Student: The target is a bacterial transcriptional regulator of the BadM/Rrf2 family, with this sequence: MRLSLFSDYSLRVLMFAALKGESFSLSEVAEAYAISRHHLVKVVNYLAKLGYLETRRGRGGGIALGMPAEDIRIGMVVRRTEDTPFIVECFDKQHNTCPINGSCRLKGALAQAVNAFYETLDCHTLRDLVAGSAGADMRVTLLSQ

The starting minibinder is: SEAEIYRRFNRRMDELEQALEEFEAAARRRYGGEEAQALIDWFDADMLQDFMEAVEEFEREMQ

A model of the two together, with the target as the first chain:
Amino acid sequence: MRLSLFSDYSLRVLMFAALKGESFSLSEVAEAYAISRHHLVKVVNYLAKLGYLETRRGRGGGIALGMPAEDIRIGMVVRRTEDTPFIVECFDKQHNTCPINGSCRLKGALAQAVNAFYETLDCHTLRDLVAGSAGADMRVTLLSQ
Amino acid sequence: SEAEIYRRFNRRMDELEQALEEFEAAARRRYGGEEAQALIDWFDADMLQDFMEAVEEFEREMQ
Repeated sequence: MRLSLFSDYSLRVLMFAALKGESFSLSEVAEAYAISRHHLVKVVNYLAKLGYLETRRGRGGGIALGMPAEDIRIGMVVRRTEDTPFIVECFDKQHNTCPINGSCRLKGALAQAVNAFYETLDCHTLRDLVAGSAGADMRVTLLSQ
Repeated sequence: SEAEIYRRFNRRMDELEQALEEFEAAARRRYGGEEAQALIDWFDADMLQDFMEAVEEFEREMQ
């Protein structure tokens, strides 16, 4: 199972924002992760529309968190940034061609696993991810450049 | 024509990136490291809105 690149980059930008604690430029986060501005601008635009980020022009402007890190649930971020959450064909009601869809116990087991995946992620906030000694190590790696 | 929409978007993105690169080069030629970096950071933050507007136009055209 694999998160989309968009979700991966969304989580990375949010962690950078939380670690920075102040506004930053698109170039800063792009350089810290070695990701092109082209890819990251789409992420920033979408996260700003959702309220997870805010942006401002001018001196002292740039990108910053749009809400407290403790209010950002990781599972909700992934839900909102995944374009298609379908692990298998049978979750896509419009495109499911499986002949046993109505009685498939595998579908039920996979639905439970997907729910558990998101429930596990929602036990964590963005604040939790960047707290403590792990957060200190990430600050050195990402912000000392 | 989705291909035309992608082509216009990519061209606009390239133009904005080129503008950033040119500004950075000019700032570093004229100013010291810390002052040049402050100007580059300012310009990057100002250009962010232009990048986001390009994305928004692309999204509207693709609807």

How does it sit on the target?

Tutor: The model finds no settled position for this helical binder, so there are no reliable contacts to describe. All the structures here are computed, and every verdict on binding is a prediction drawn from a modeled interface, not a measurement. Each design is compared with its parent, the best one so far.

Student: What do the substitutions D44G and V55T do together?

Tutor: They are predicted to weaken binding. Both lie in the binder's second helix, but neither this design nor its parent is placed reliably, so contacts cannot explain the result. The starting design remains the parent.

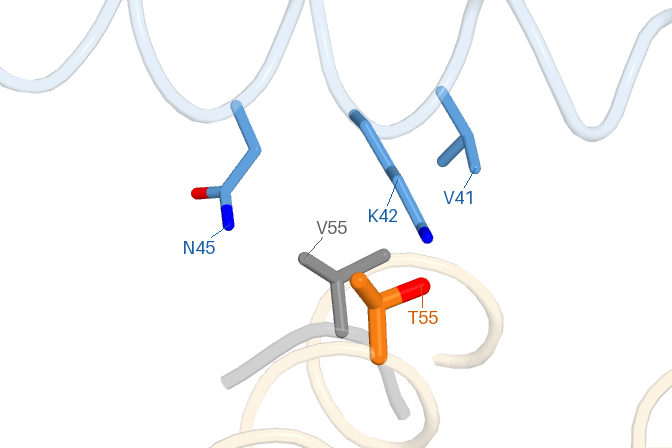
V55T is shown with target Val41, Lys42 and Asn45, with the old side chain gray, the new one orange and target residues blue. These views use one predicted model apiece and draw its polar contacts as dashes; the description keeps to bonds found in a majority of the models.

Student: What about M52N, in the same helix?

Tutor: Predicted affinity is lower, so it is dropped. A flexible, hydrophobic methionine becomes a shorter, polar asparagine, but with the binder's position still uncertain, no particular contact can be blamed.

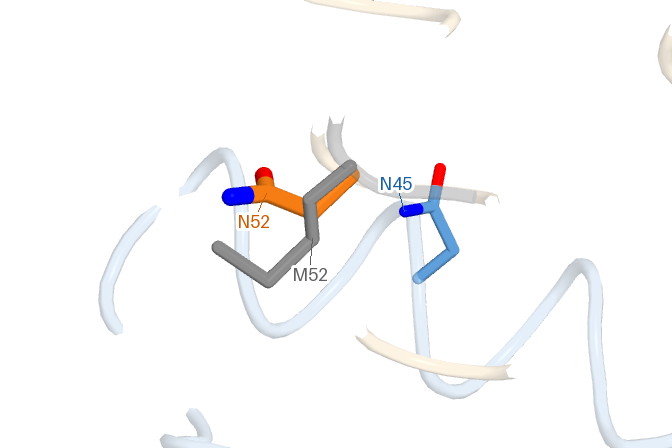
M52N is shown with target Asn45, the old binder laid onto the new pose.

Student: And W42E with E56N?

Tutor: That pair is predicted to strengthen binding greatly, and the binder now takes a definite position. On its second helix, Glu42 rests against Gly58 and Arg59 in a target loop, forming a salt bridge with the arginine. Binder Asn56 hydrogen bonds to Asn45 and Lys49 on a target helix. Both new side chains seem suited to these polar surroundings, though neither can be credited alone. This design becomes the parent.

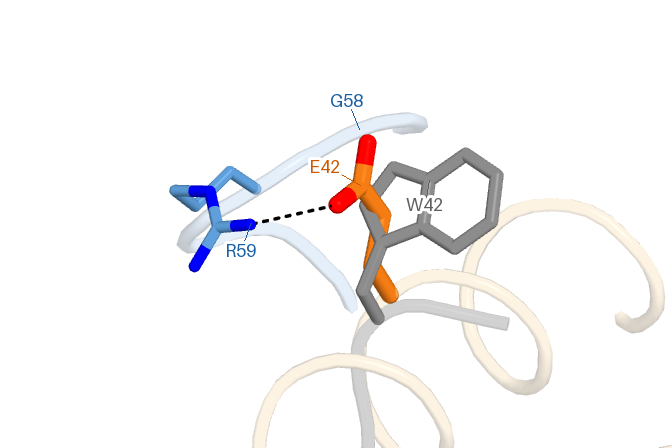
W42E is shown with target Gly58 and Arg59.

Student: How does F51E fare on that parent?

Tutor: Predicted affinity is much higher. Binder Phe51, in the second helix, lies against target Val41. Glutamate keeps that contact and also reaches target Arg37, making a salt bridge that a phenyl ring cannot. Binder Asp44 gains a salt bridge to the same arginine and Met47 settles against it, although Glu42 loses its bridge to target Arg59. The cluster around Arg37 probably accounts for the gain. F51E is carried forward with W42E and E56N.

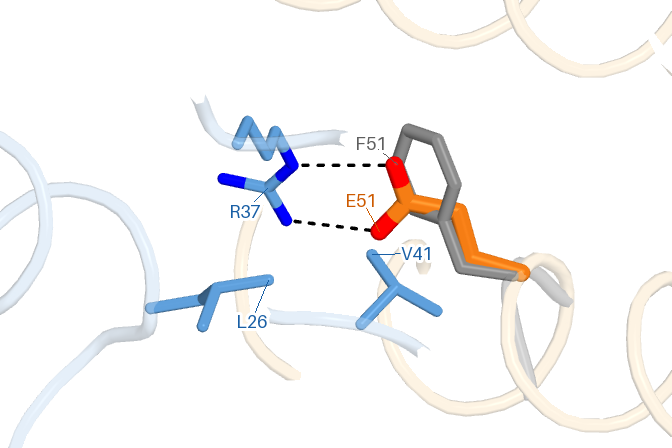
F51E is shown with target Leu26, Arg37 and Val41.

Student: What happens with M52L?

Tutor: It is predicted to be neutral. Leucine touches target Asn45 and Thr55 just as methionine does, and binder Val55 adds contacts with target Val41 and Asn45. A hydrophobic side chain of similar size apparently does the same job. The parent keeps Met52.

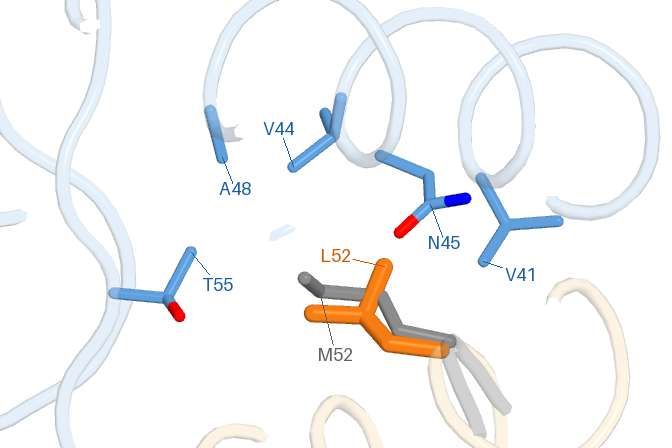
M52L is shown with target Val41, Val44, Asn45, Ala48 and Thr55.

Student: What about L20Q, in the first helix?

Tutor: Predicted affinity is about the same. Binder Leu20 leans on target Arg37, whereas glutamine only grazes that residue and Ser27. Binder Met13 also loses contact with target Val41. The leucine's packing seems dispensable, but replacing it brings no advantage, so the parent stands.

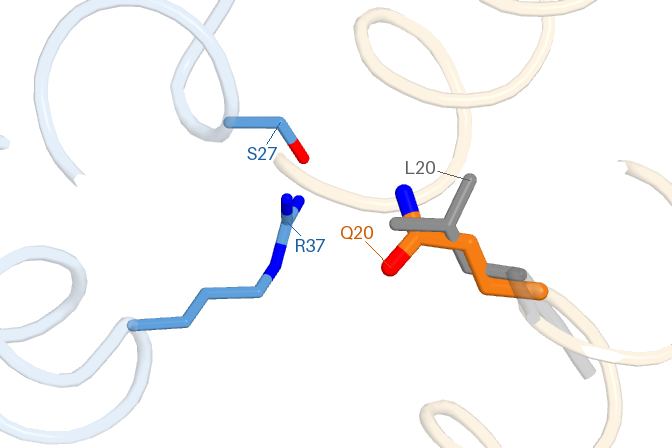
L20Q is shown with target Ser27 and Arg37.

Student: And E51D?

Tutor: That is predicted to be harmful. Aspartate keeps the salt bridge to target Arg37 and the contact with Val41, but neither it nor binder Met47 now lies snugly against the arginine. Hydrogen bonds from binder Asp44 to target Leu26 and from binder Asp46 to target Arg57 also go, despite some new contacts elsewhere. Aspartate is one carbon shorter with the same charge, which suggests that reach matters here. Glu51 stays.

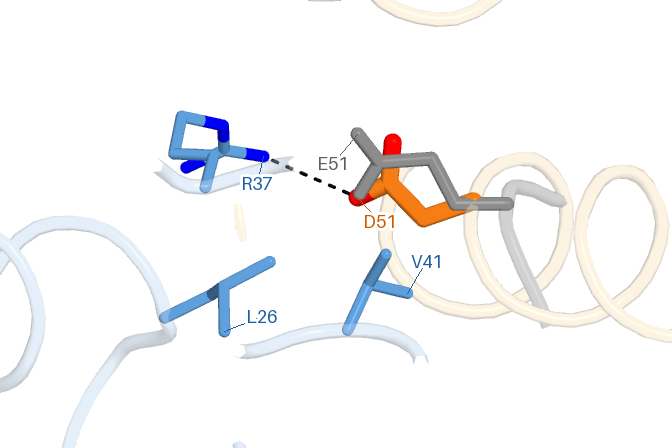
E51D is shown with target Leu26, Arg37 and Val41.

Student: How do D14N and L48P fare together?

Tutor: By the model, this design is far less likely to bind, and it has no dependable placement. In the parent, binder Asp14 hydrogen bonds to target His38, and binder Leu48 nestles against target Thr55 and Ile63. Proline lacks the backbone hydrogen that a helix needs, so distortion of the second helix is a plausible cause, though the two effects are not separated. Neither substitution is kept.

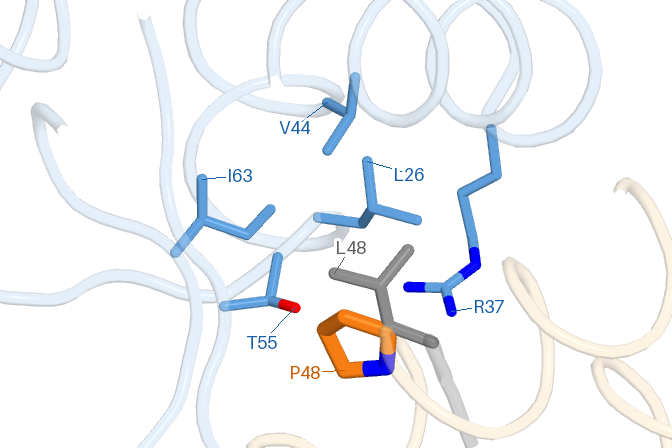
L48P is shown with target Leu26, Arg37, Val44, Thr55 and Ile63.

Student: What does A45L do?

Tutor: It is predicted to weaken binding sharply. Binder Ala45 sits against Gly61 in a target loop. Leucine also reaches target Ser25 and Gly62, but binder Glu42 loses contact with target Gly58, and binder Asp46 loses its hydrogen bonds to target Arg57 and Gly58. The extra bulk probably wedges the second helix away from this glycine-rich loop. The parent retains alanine.

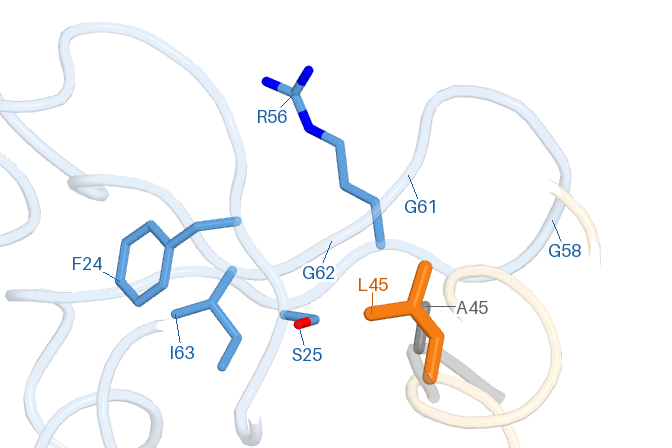
A45L is shown with target Phe24, Ser25, Arg56, Gly58, Gly61, Gly62 and Ile63.

Student: And D44L with F58M?

Tutor: Predicted affinity is much lower, so both are set aside. Binder Asp44 touches target Ser25, hydrogen bonds to the backbone of Leu26 and Ser27 and to the Ser27 side chain, and forms a salt bridge with Arg37. Leucine has no polar group and keeps only the Ser25 contact. Binder Met47 and Glu51 also lose their packing against target Arg37. Binder Phe58 has no consistent contact, and methionine there merely brushes target Lys42, so D44L is the likelier cause, though it is not isolated.

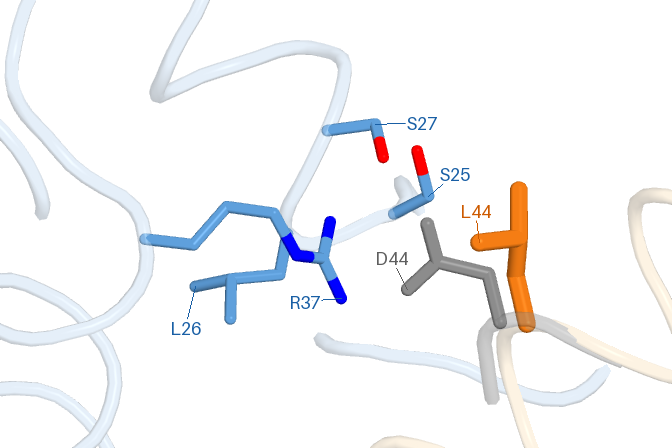
D44L is shown with target Ser25, Leu26, Ser27 and Arg37.

Student: What about D44Q together with A45L?

Tutor: The pair is predicted to be strongly deleterious, and the binder's position becomes uncertain. Glutamine is longer than aspartate and cannot form its salt bridge with target Arg37. However, A45L alone already carries a large predicted penalty, so this says little about glutamine itself. The parent is unchanged.

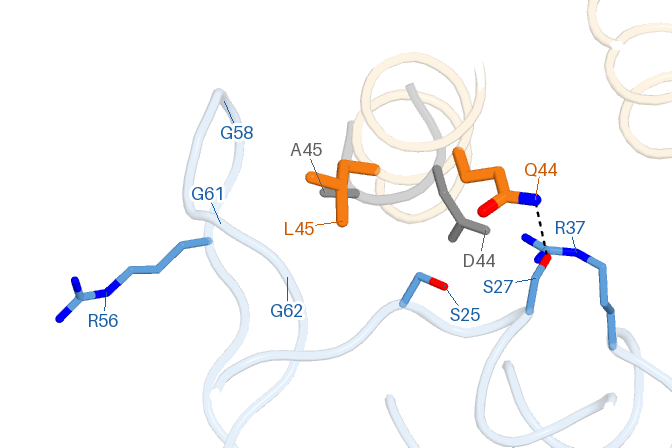
D44Q and A45L are shown with target Ser25, Ser27, Arg37, Arg56, Gly58, Gly61 and Gly62.

Student: How about E42A and N56D?

Tutor: Together they are predicted to be harmless. Binder Ala42 still meets target Gly58 and Arg59, suggesting that this contact does not require an acid. Binder Asp56 keeps the hydrogen bond to target Asn45 and makes a salt bridge with Lys49. Binder Ala45 and Glu53 gain contacts with target Arg57, while Met47 leaves target Arg37. With no net gain, the parent stays.

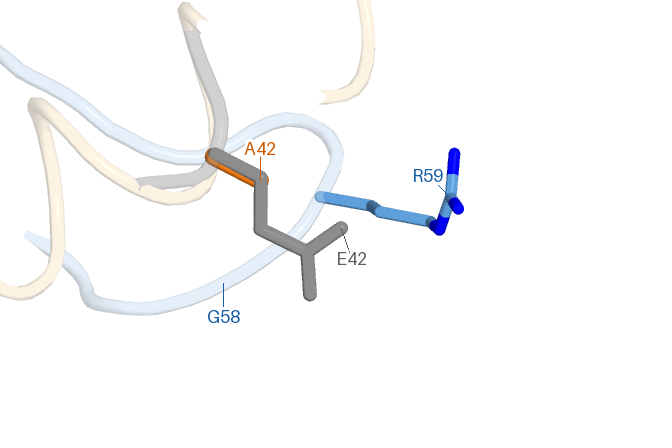
E42A is shown with target Gly58 and Arg59.

Student: What is the outcome of V55E?

Tutor: The model makes this design much less likely to bind. Binder Val55 rests against target Lys42, but glutamate forms no salt bridge with that lysine and only skims target Asn45. The whole binder shifts: its Glu24 pairs with target Arg37, its Met13 leaves target Val41, and its Asp44 loses contacts with target Ser25 and Leu26. A compact, nonpolar side chain seems to seat the helix better, and valine is retained.

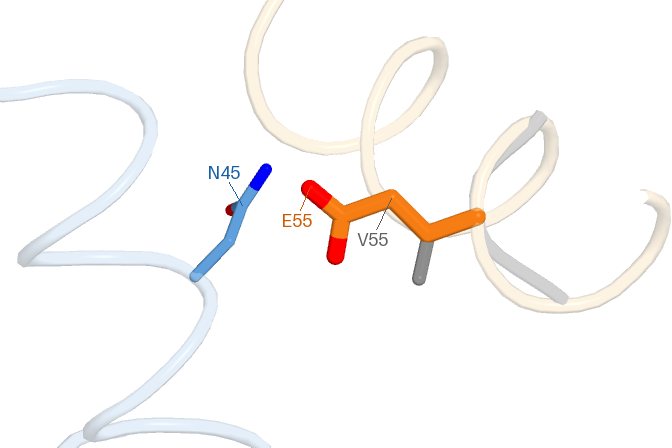
V55E is shown with target Asn45, the old binder laid onto the new pose.

Student: And E51K with M52T?

Tutor: They are predicted to be very harmful, leaving no trustworthy arrangement of the complex. Lysine would put a positive charge where binder Glu51 pairs with the positive target Arg37. Threonine is short and branched, and may not reach target Asn45 and Thr55 as methionine does. Either could contribute, and neither is carried forward.

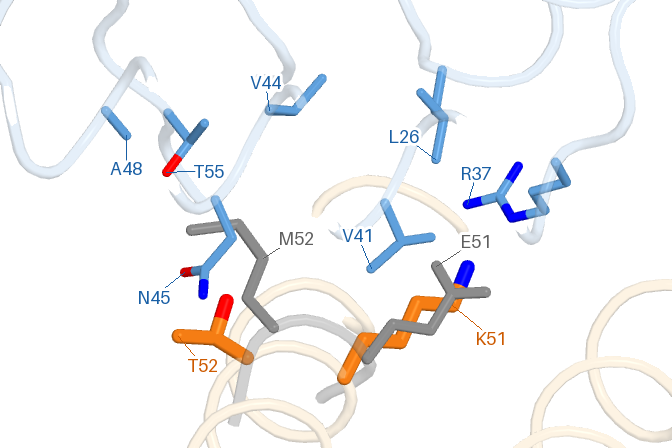
E51K and M52T are shown with target Leu26, Arg37, Val41, Val44, Asn45, Ala48 and Thr55, the variant laid onto the parent's pose.

Student: What does M13N do?

Tutor: Predicted affinity is far lower. Binder Met13 reaches from the first helix to cover target His38 and Val41, while asparagine makes only glancing contact with target His38 and Lys42. Binder Leu16, Glu17 and Leu20 pick up contacts on that target helix, but Asp44 loses its hold on target Ser25 and the backbone of Leu26 and Ser27. The long hydrophobic side chain may help keep both binder helices aligned. Met13 stays.

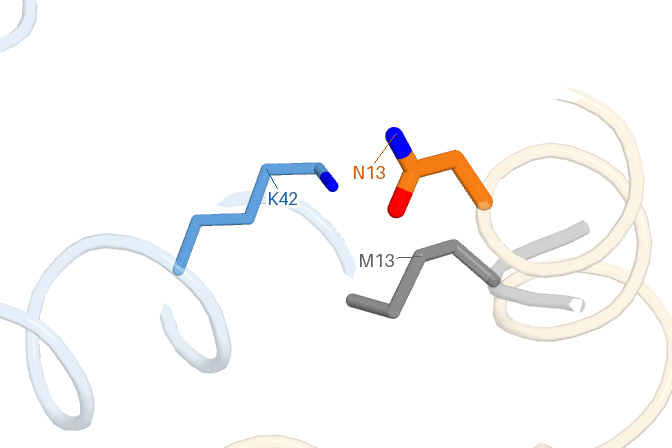
M13N is shown with target Lys42, the old binder laid onto the new pose.

Student: What about D14H and Q49H?

Tutor: The combination is predicted to be neutral. Histidine at binder position 14 gives up the hydrogen bond to target His38. Binder His49 preserves glutamine's hydrogen bond to target Thr55 and its contact with Arg57, adding packing against Thr55 and Arg56 and a hydrogen bond to the Arg56 backbone. The effects may each be small, or they may cancel. The parent remains as it is.

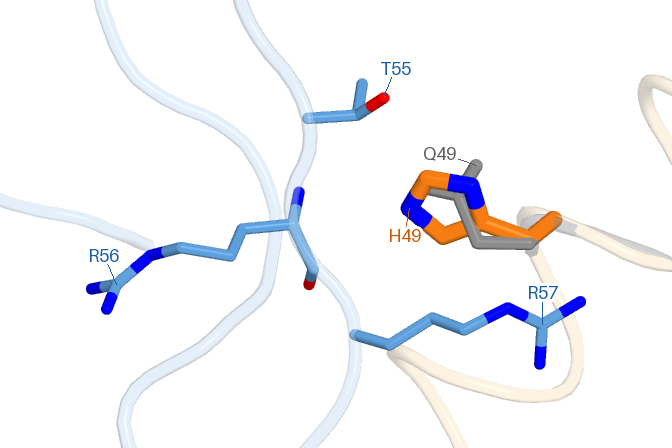
Q49H is shown with target Thr55, Arg56 and Arg57.

Student: And Q49W with M52H?

Tutor: These are predicted to weaken binding. Binder Trp49 still touches target Arg57 but loses the hydrogen bond to Thr55. Binder His52 stays against target Asn45 and trades Thr55 for Val44. Target Arg57 also loses its hydrogen bond with binder Asp46 and its salt bridge with binder Asp50. A looser grip on this strand and loop may be responsible, though each substitution's share is unknown. Both are dropped.

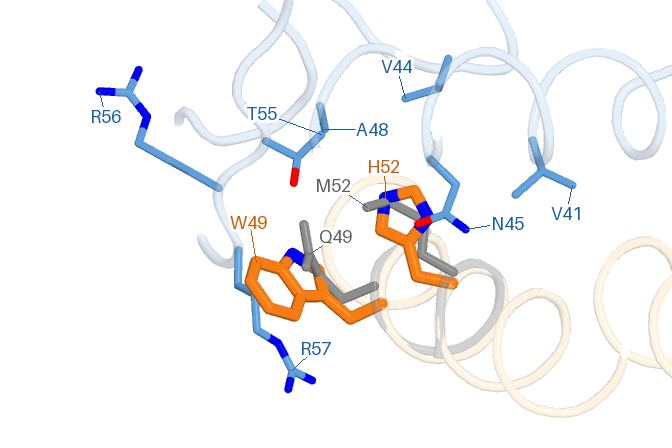
M52H and Q49W are shown with target Val41, Val44, Asn45, Ala48, Thr55, Arg56 and Arg57.

Student: How do E51Q and E57Q fare?

Tutor: Predicted affinity is essentially unchanged. Binder Gln51 still lies against target Arg37 and Val41, with a hydrogen bond to the arginine replacing the salt bridge, although binder Met47 loses its contact there. Binder position 57 makes no lasting contact in either design. Set beside E51D, this suggests that length and a polar tip matter more at position 51 than negative charge. The parent is kept.

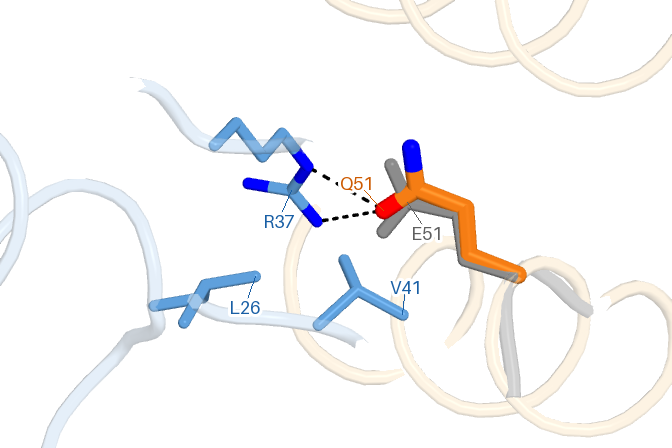
E51Q is shown with target Leu26, Arg37 and Val41.

Student: What about D44I with D46L?

Tutor: That design is far less likely to bind, by the model, and cannot be placed with confidence. Isoleucine cannot reproduce the polar bonds of binder Asp44 to target Leu26, Ser27 and Arg37. Likewise, leucine's side chain cannot replace the hydrogen bond from binder Asp46 to the target Gly58 backbone. Losing these anchors is a reasonable explanation, without singling out either, and the parent stands.

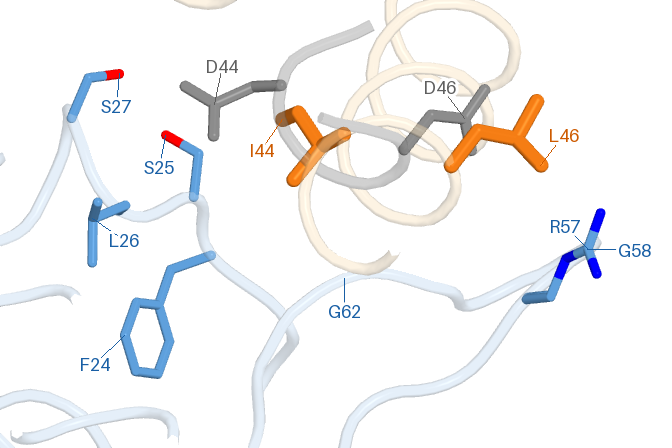
D44I and D46L are shown with target Phe24, Ser25, Leu26, Ser27, Arg57, Gly58 and Gly62.

Student: Which design is best overall?

Tutor: The one carrying W42E, F51E and E56N, which has a confidently modeled interface and far higher predicted affinity than the start. Its sequence is: SEAEIYRRFNRRMDELEQALEEFEAAARRRYGGEEAQALIDEFDADMLQDEMEAVNEFEREMQ

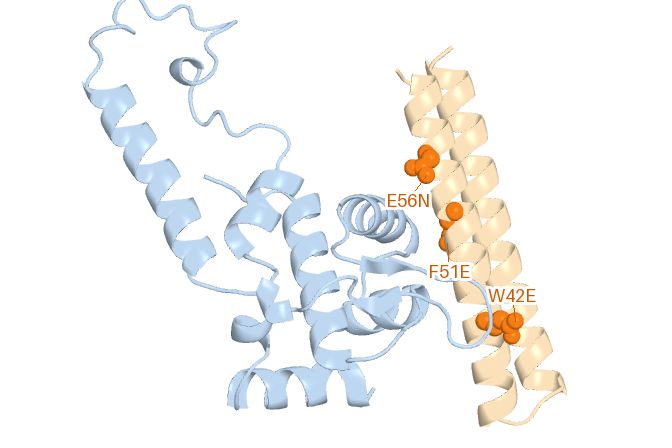
The whole final complex is shown with the target pale blue, the binder pale orange and side chains that differ from the start as orange spheres.

Student: So what does this target want from a binder?

Tutor: The predictions favor a second helix that offers acidic and polar groups to the target's basic residues, with hydrophobic packing between them. Target Arg37 is central. Facing it, binder position 51 does best with glutamate or glutamine, which are polar and long enough to lie against it and target Val41. Binder Asp44 appears to tie that arginine to target Ser25 through Ser27, although its replacements all come with a second substitution.

Along the target strand and loop from Thr55 to Gly61, the favored binder has a small Ala45, a hydrogen-bonding glutamine or histidine at 49, and Asp46 and Asp50. Its hydrophobic contacts come from Met13, Leu48, Val55, and methionine or leucine at 52. At binder positions 42 and 56, glutamate with asparagine and alanine with aspartate fare alike, while positions 14, 20 and 57 appear more tolerant.

The predictions argue against extra bulk at binder position 45, asparagine at 13 or 52, glutamate at 55, and phenylalanine or aspartate at 51. Less certainly, because the evidence comes from paired substitutions, they also disfavor lysine at 51, proline at 48, Trp42 with Glu56, Trp49 with His52, and hydrophobic replacements for Asp44 and Asp46.